Biochemist: The target is ferredoxin:thioredoxin reductase from Methanosarcinales: MQFNNPLEEEFYEKSKKNAVQTGYRLNPDYDVVVIAVKGITNNKKEYGEWYCFCQKRTGDKEADKKIICPCAARNRDIEMRGSCRCGLYIK

The starting binder is a nanobody: QVQLAESGGGLVQAGGSLRLSCAASGRTSELDIMGWFRQAPGKERDFVAGIYLSIDSKYYADSVKGRFTITRDNYKNTLYLQMDSLKPEDTAVYYCKGMRVEGAGGEFYSVWGQGTLVTVSS

In silico complex, binder last:
């Protein structure tokens, strides 16, 4: 398991639960999942929120709410393209 | 199709530095994420560093943060890993991986380089 950091483990477990609850799946390429979890967790540590690693923060906390994972565009992107932008969730 | 080729591995003393290169060729615009992974003998492959290419967002394993730096040269289609303050524990074959995570119908693919050996002696 590549998640020895407690925050990474927490986010990974939340992501698994969210996928089940929403009828989506985590990416079958585990390396994509690892990169996403580590990137989002790093954002939590650096900026205080679980910002998606695939979208650039503006620095305005109100504007950046839409890119907190799962982001506002996730479901639309999955239905349109088969995955969210970071690849963490797939249809 | 995308092809990846790593270079720059070698033998170095603890505390030393190396820079790895991953030359990408073919339809490189199809990649969304690139990363460095490493595998020591008898162990599972571990994440080292990653980059989301379109916004240049970079992320590191805790064990290498502050010592390793991932960068890229878009003109040369080359990804780099600058490795400083090397430790014997960094000894491994280092692999470059490219991943496509966006696309119609949710089709994904990935490609690995051949690997380059880094040996750090105490």
């Amino acid at each position: 398991m590549q998640f020895n950091n407690p925050l990474e483990e927490e986010f990974y477990e939340k992501s698994k639960k969210n996928a089940v609850q929403t009828g989506y799946r985590l990416n079958p390429d585990y390396d994509v999942v690892v990169i996403a979890v580590k990137g989002i967790t790093n954002n939590k540590k650096e900026y205080g929120e679980w910002y998606c690693f695939c979208q650039k923060r503006t620095g305005d906390k109100e504007a950046d709410k839409k890119i907190i994972c799962p982001c506002a565009a996730r479901n639309r992107d999955i239905e349109m393209r088969g995955s969210c932008r970071c690849g963490l969730y797939i249809k | 199709q995308v092809q990846l080729a790593e270079s720059g591995g070698g033998l170095v003393q603890a505390g030393g530095s190396l820079r790895l290169s991953c030359a990408a060729s073919g339809r490189t615009s199809e990649l969304d994420i690139m990363g460095w992974f490493r595998q020591a003998p008898g162990k599972e492959r571990d994440f080292v560093a990653g980059i989301y290419l379109s916004i240049d967002s970079k992320y590191y394993a805790d064990s290498v943060k502050g010592r390793f730096t991932i960068t890229r040269d878009n003109y040369k289609n080359t990804l780099y890993l600058q490795m400083d303050s090397l430790k014997p524990e960094d000894t491994a074959v280092y692999y470059c991986k490219g991943m496509r995570v966006e696309g119609a119908g949710g089709e994904f693919y990935s490609v690995w380089g051949q690997g380059t050996l880094v040996t750090v002696s105490s």

Numbering each chain sequentially, how does it sit?

Structural biologist: The structures and binding effects here are all computed, not measured. The binder's CDR2 lies along target loop residues F53 to K56, its framework covers the target helix around I35, and its CDR3 reaches target D29, V32 and the stretch from R81 to G87.

Biochemist: Tell me whether the first substitution, I33D, affects binding.

Structural biologist: It seems to: predicted binding weakens sharply. I33 in CDR1 rests against target I35 and F53, whereas the aspartate variant cannot be placed reliably. Burying a charge against those hydrophobic residues is probably costly.

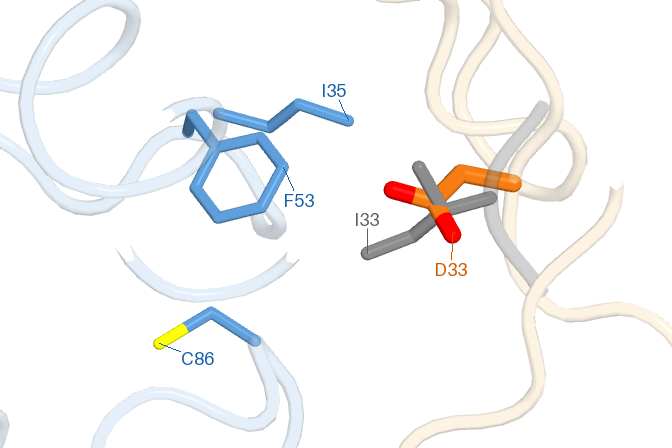
I33D laid onto the earlier design's pose, with the old side chain gray, the new one orange, and target I35, F53 and C86 blue. Dashes in these pictures mark polar contacts in a single prediction; a bond that most other predictions lack is treated as absent in the text.

Biochemist: Does I55T with G106D retain less affinity than the running best, still the starting design?

Structural biologist: Yes, it's predicted to retain less. In CDR2, threonine keeps target C54 and K56 and hydrogen-bonds to the F53 backbone, but loses Q55. In CDR3, G106 grazes target R81, while aspartate finds no steady partner. Either substitution could be responsible.

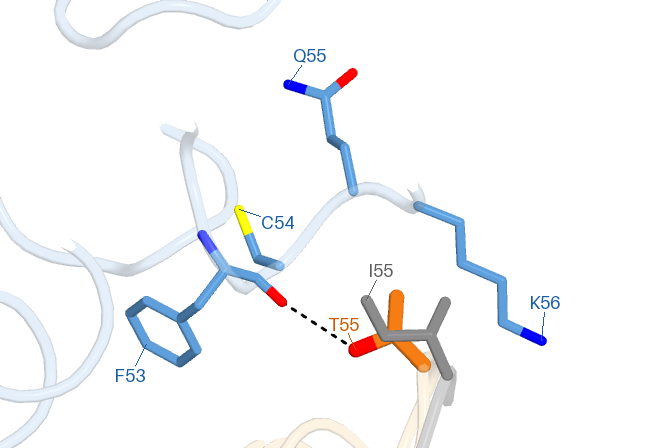
I55T beside target F53, C54, Q55 and K56.

Biochemist: Does S57Q improve binding, or is it a liability?

Structural biologist: Neither; it's computed to be neutral, so serine stays. Both residues hydrogen-bond from CDR2 to the backbone of target F53, which may be why they are interchangeable.

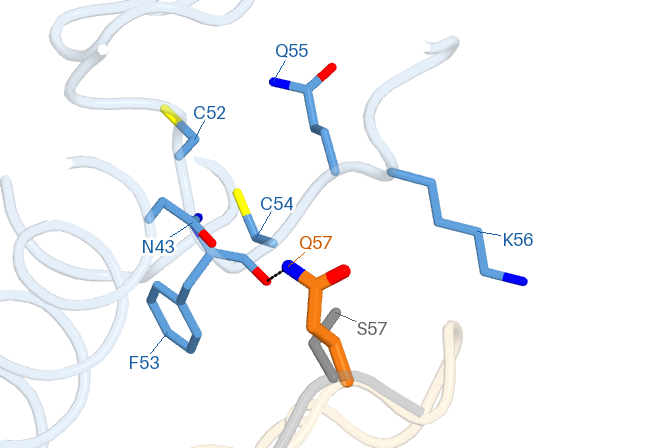
S57Q near target N43 and C52 to K56.

Biochemist: Tell me whether Y59H affects binding.

Structural biologist: It seems to: predicted binding improves, and H59 joins the running best. The CDR2 tyrosine touches target G39, N42 and F53, and histidine keeps G39 and F53. The smaller ring may fit better beside the helix, though the contacts don't explain the gain.

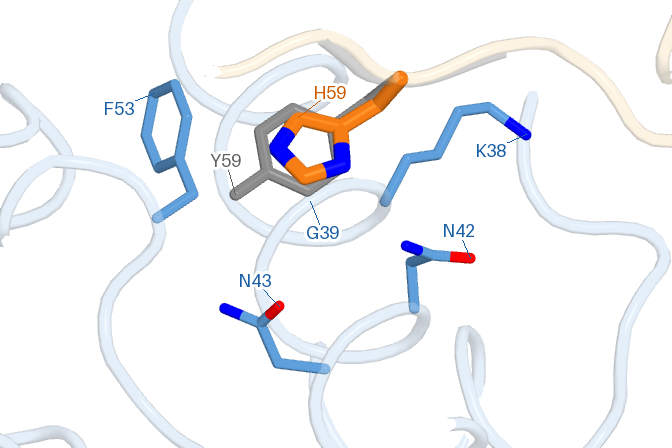
Y59H with target G39, N42 and F53.

Biochemist: Does I33V with Y52N retain less affinity than that design?

Structural biologist: Yes, modelled affinity falls. The shorter valine keeps target F53 but loses I35. Y52 in CDR2 lies against target F53, C54 and R85 and hydrogen-bonds to the R85 backbone, whereas asparagine reaches only F53. Both losses plausibly contribute.

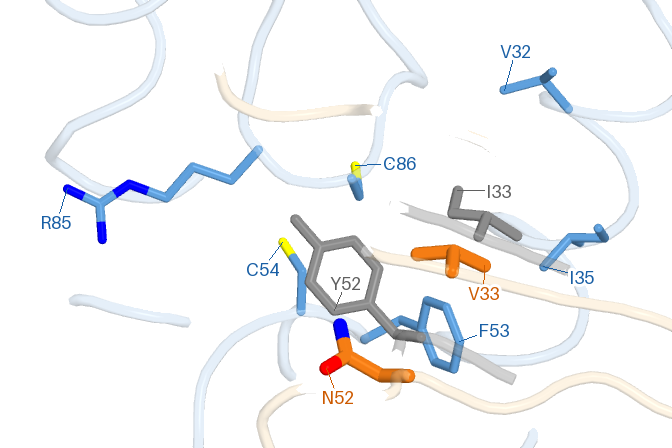
Y52N and I33V with target I35, F53, C54 and R85.

Biochemist: Is G35Y an improvement or a liability?

Structural biologist: A severe predicted liability. This CDR1 glycine has no lasting target contact, and with tyrosine no dependable binding arrangement emerges. I suspect there is no room for a ring.

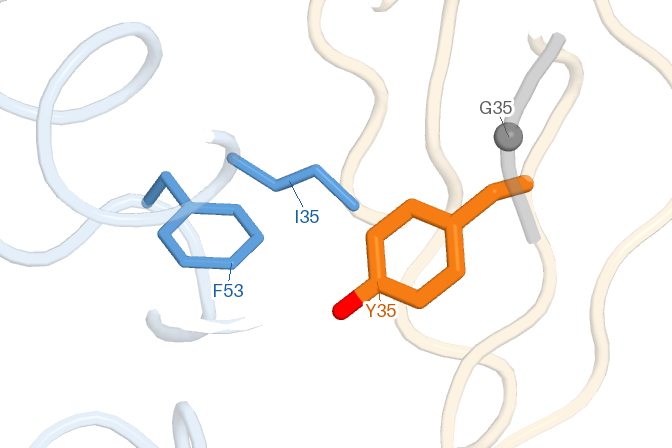
G35Y near target I35 and F53.

Biochemist: Tell me whether Y52R with G103L changes binding.

Structural biologist: Binding is expected to weaken. Arginine preserves the contacts with target F53 and C54 and the R85 backbone bond, but loses the packing against R85, perhaps because both are positive. In CDR3, leucine loses glycine's faint contact with target R81. Their effects can't be separated.

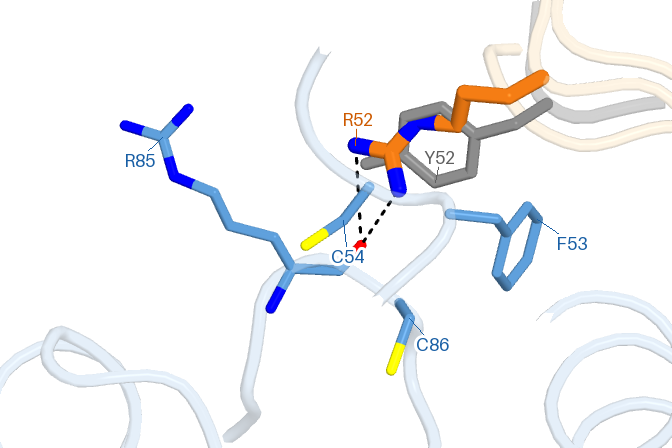
Y52R beside target F53, C54 and R85.

Biochemist: Does I33M with Y52Q hold less affinity than the running best?

Structural biologist: Yes, by prediction it holds less. Methionine still meets target I35 and F53. Glutamine keeps target F53 and C54 but gives up both the packing and the hydrogen bond at R85. That looks the likelier cause, although this step doesn't isolate it.

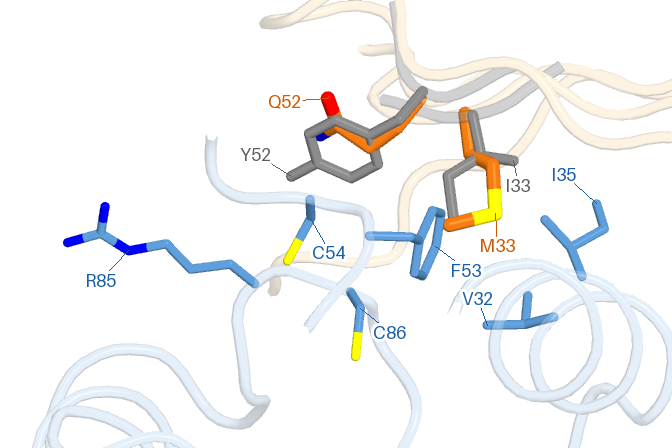
Y52Q and I33M with target I35, F53, C54 and R85.

Biochemist: Does E102Q with G103E help or hurt?

Structural biologist: It helps predicted binding, and both CDR3 substitutions are carried forward. E102 forms a salt bridge with target R81 and touches R85. Glutamine gives up the bridge, but nestles against R81, C84 and R85 and hydrogen-bonds to the S83 backbone. Binder E103, like the glycine, only brushes R81. It might keep a useful negative charge near those arginines, but the credit belongs to the pair.

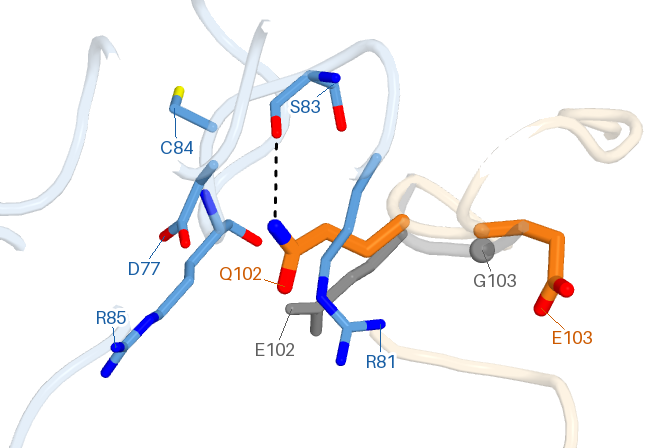
E102Q and G103E with target R81, S83, C84 and R85.

Biochemist: Tell me whether G106L with F108H affects binding.

Structural biologist: It seems to: computed binding weakens. Binder position 106 has no steady partner either way. F108, also in CDR3, covers target G82 and S83, while histidine meets I90 instead. Binder H59 also loses its contacts with target I35 and K38, so the pair's cost may extend beyond CDR3.

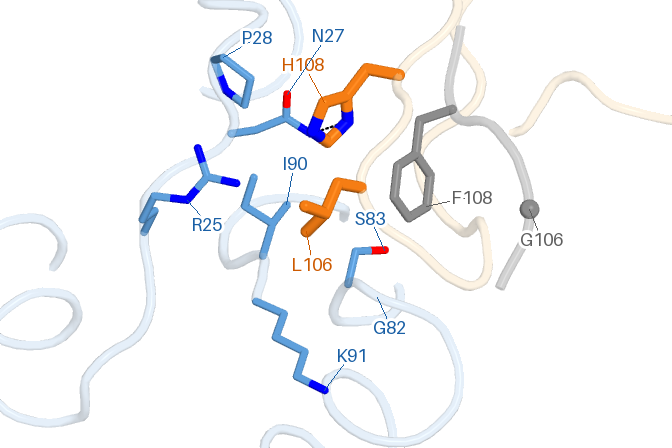
F108H and G106L with target G82, S83 and I90.

Biochemist: Does the S57D variant retain less affinity?

Structural biologist: Yes, its predicted affinity is lower. Aspartate merely skims target F53 and R57, and the bond to the F53 backbone is gone. Serine and glutamine can donate a hydrogen bond and charged aspartate cannot, which probably explains the difference.

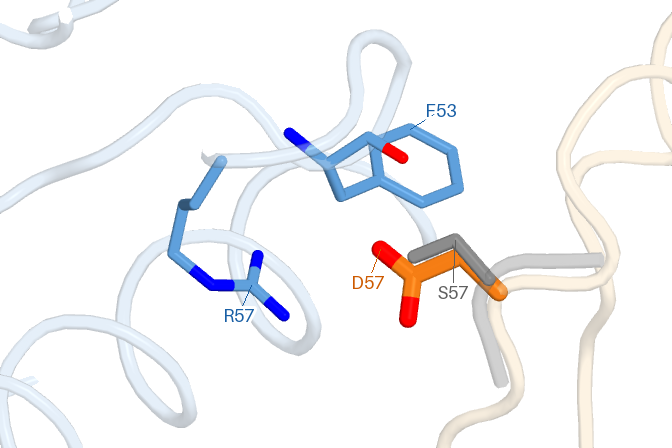
S57D near target F53 and R57.

Biochemist: Does L53W with S57Q improve binding, or is it a liability?

Structural biologist: Neither; modelled binding is about the same, and the running best stands. CDR2 position 53 makes no stable target contact with either side chain. Glutamine keeps the target F53 backbone bond, and adds packing on F53 and hydrogen bonds to target R57 and the Q55 backbone. Those extra contacts bring no evident gain.

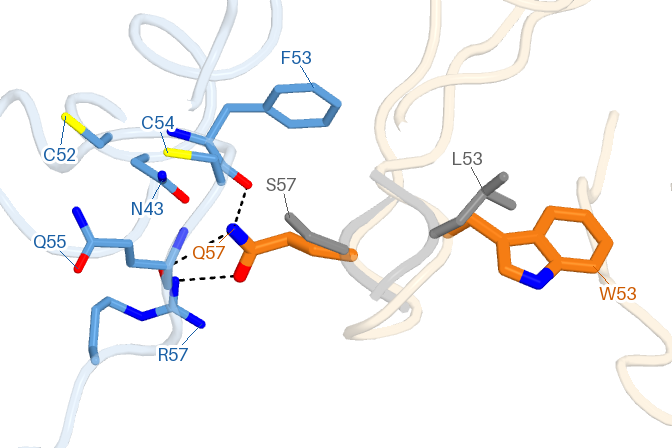
S57Q and L53W with target F53, Q55 and R57.

Biochemist: Tell me whether Y52L alone affects binding.

Structural biologist: Predicted binding weakens greatly. Leucine still touches target F53 and C54, but neither packs against R85 nor bonds to its backbone, and binder I33 loses F53. Hydrophobicity alone appears insufficient here.

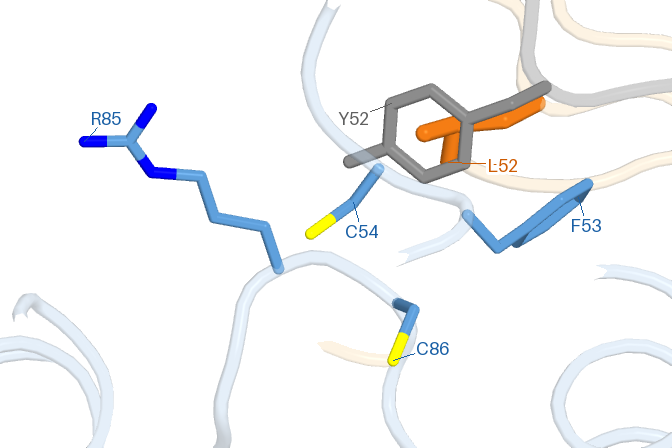
Y52L beside target F53, C54 and R85.

Biochemist: Does Y52W retain less affinity than the running best?

Structural biologist: Yes, far less, as computed. Tryptophan covers target F53, C54 and R85, and reaches C86 too, but lacks tyrosine's bond to the R85 backbone. Binder I33, F37 and H59 also lose contacts, suggesting that the larger ring unsettles the fit.

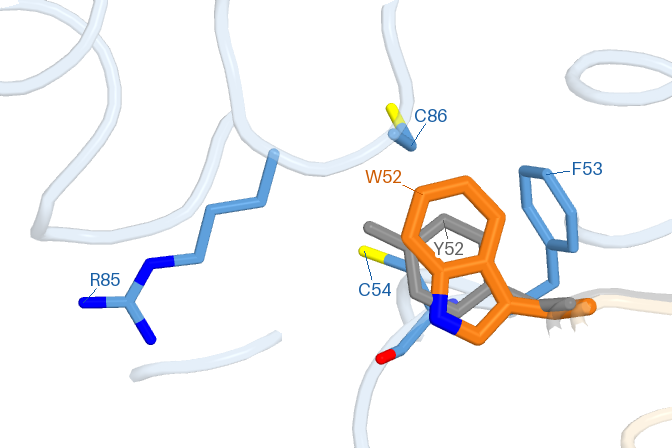
Y52W beside target F53, C54, R85 and C86.

Biochemist: Is A104D a benefit or a liability?

Structural biologist: Neither; it's predicted to be neutral, so alanine stays. This CDR3 residue leans on target R81, and aspartate adds a salt bridge to it. The cost of taking both charges partly out of water may cancel their attraction.

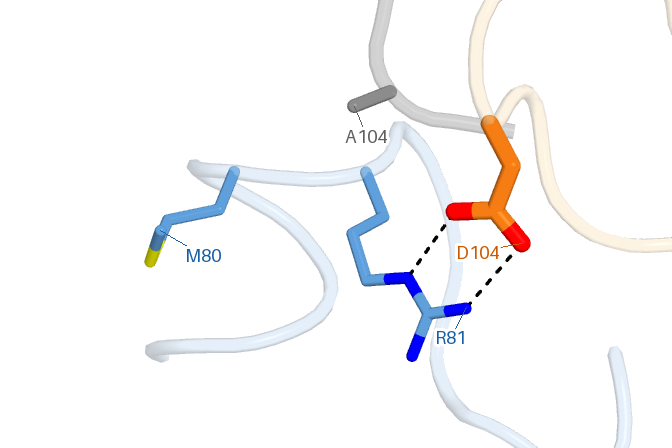
A104D near target M80 and R81.

Biochemist: Tell me whether M34G with G35V affects binding.

Structural biologist: It seems to: modelled binding is much weaker. Both original CDR1 residues lightly touch target I35, and neither replacement holds a contact. Binder F37 also loses target I35, and Y52 loses its packing against target R85. Removing a methionine that usually fills the nanobody's core, or crowding the glycine's space, could distort the binding face.

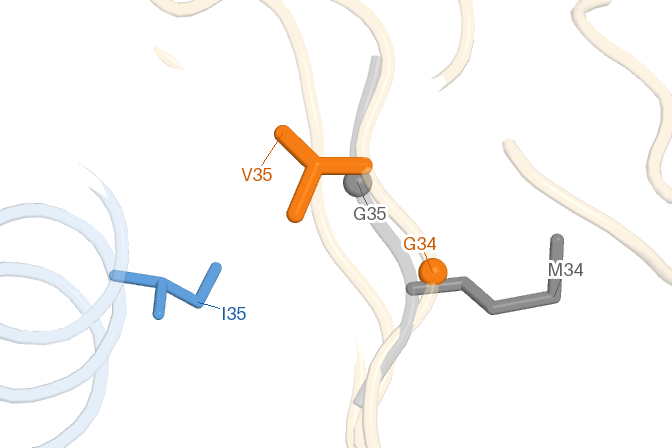
G35V and M34G near target I35.

Biochemist: Does the M99Y variant retain less affinity?

Structural biologist: No, it's predicted to hold more, and becomes the running best. The CDR3 methionine sits against target V32 and I35. Tyrosine keeps V32 and hydrogen-bonds to target N27, plausibly because it combines a nonpolar ring with a polar tip. The gain comes even though binder K97 loses its salt bridge to target D31.

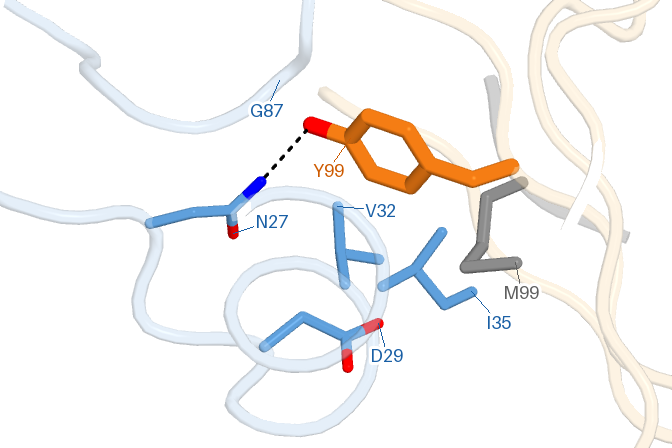
M99Y with target N27, V32 and I35.

Biochemist: Which design is best overall?

Structural biologist: The one carrying Y59H, M99Y, E102Q and G103E. It is predicted to bind far better than the start, with a confidently modelled interface. Its sequence is: QVQLAESGGGLVQAGGSLRLSCAASGRTSELDIMGWFRQAPGKERDFVAGIYLSIDSKHYADSVKGRFTITRDNYKNTLYLQMDSLKPEDTAVYYCKGYRVQEAGGEFYSVWGQGTLVTVSS

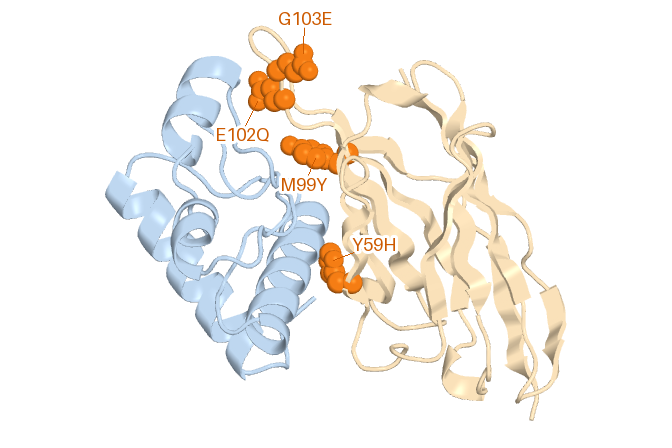
The whole final complex, with the target pale blue, the binder pale orange, and side chains that differ from the start as orange spheres.

Biochemist: So what does this target want from a binder?

Structural biologist: The predictions favor hydrophobic cover for target I35 and F53, as binder I33 provides, surrounded by hydrogen bonds to the target's backbone. At binder position 52 they favor tyrosine, the only residue tried that both packs against target R85 and bonds to its backbone. Position 57 appears to need a hydrogen-bond donor. Position 59 suits histidine, which in the final model bonds to the backbone of target I35 and G39.

In CDR3 they favor Y99, reaching target N27, and Q102 together with E103. Binder I55 and F108 seem worth keeping, though each is replaced only in a paired step. Framework F37, F47 and W112 complete the packing along the target helix.

They disfavor aspartate at binder positions 33 and 57, replacing Y52, and added bulk at G35. Extra polar contacts, as at positions 57 and 104, don't by themselves promise better predicted binding.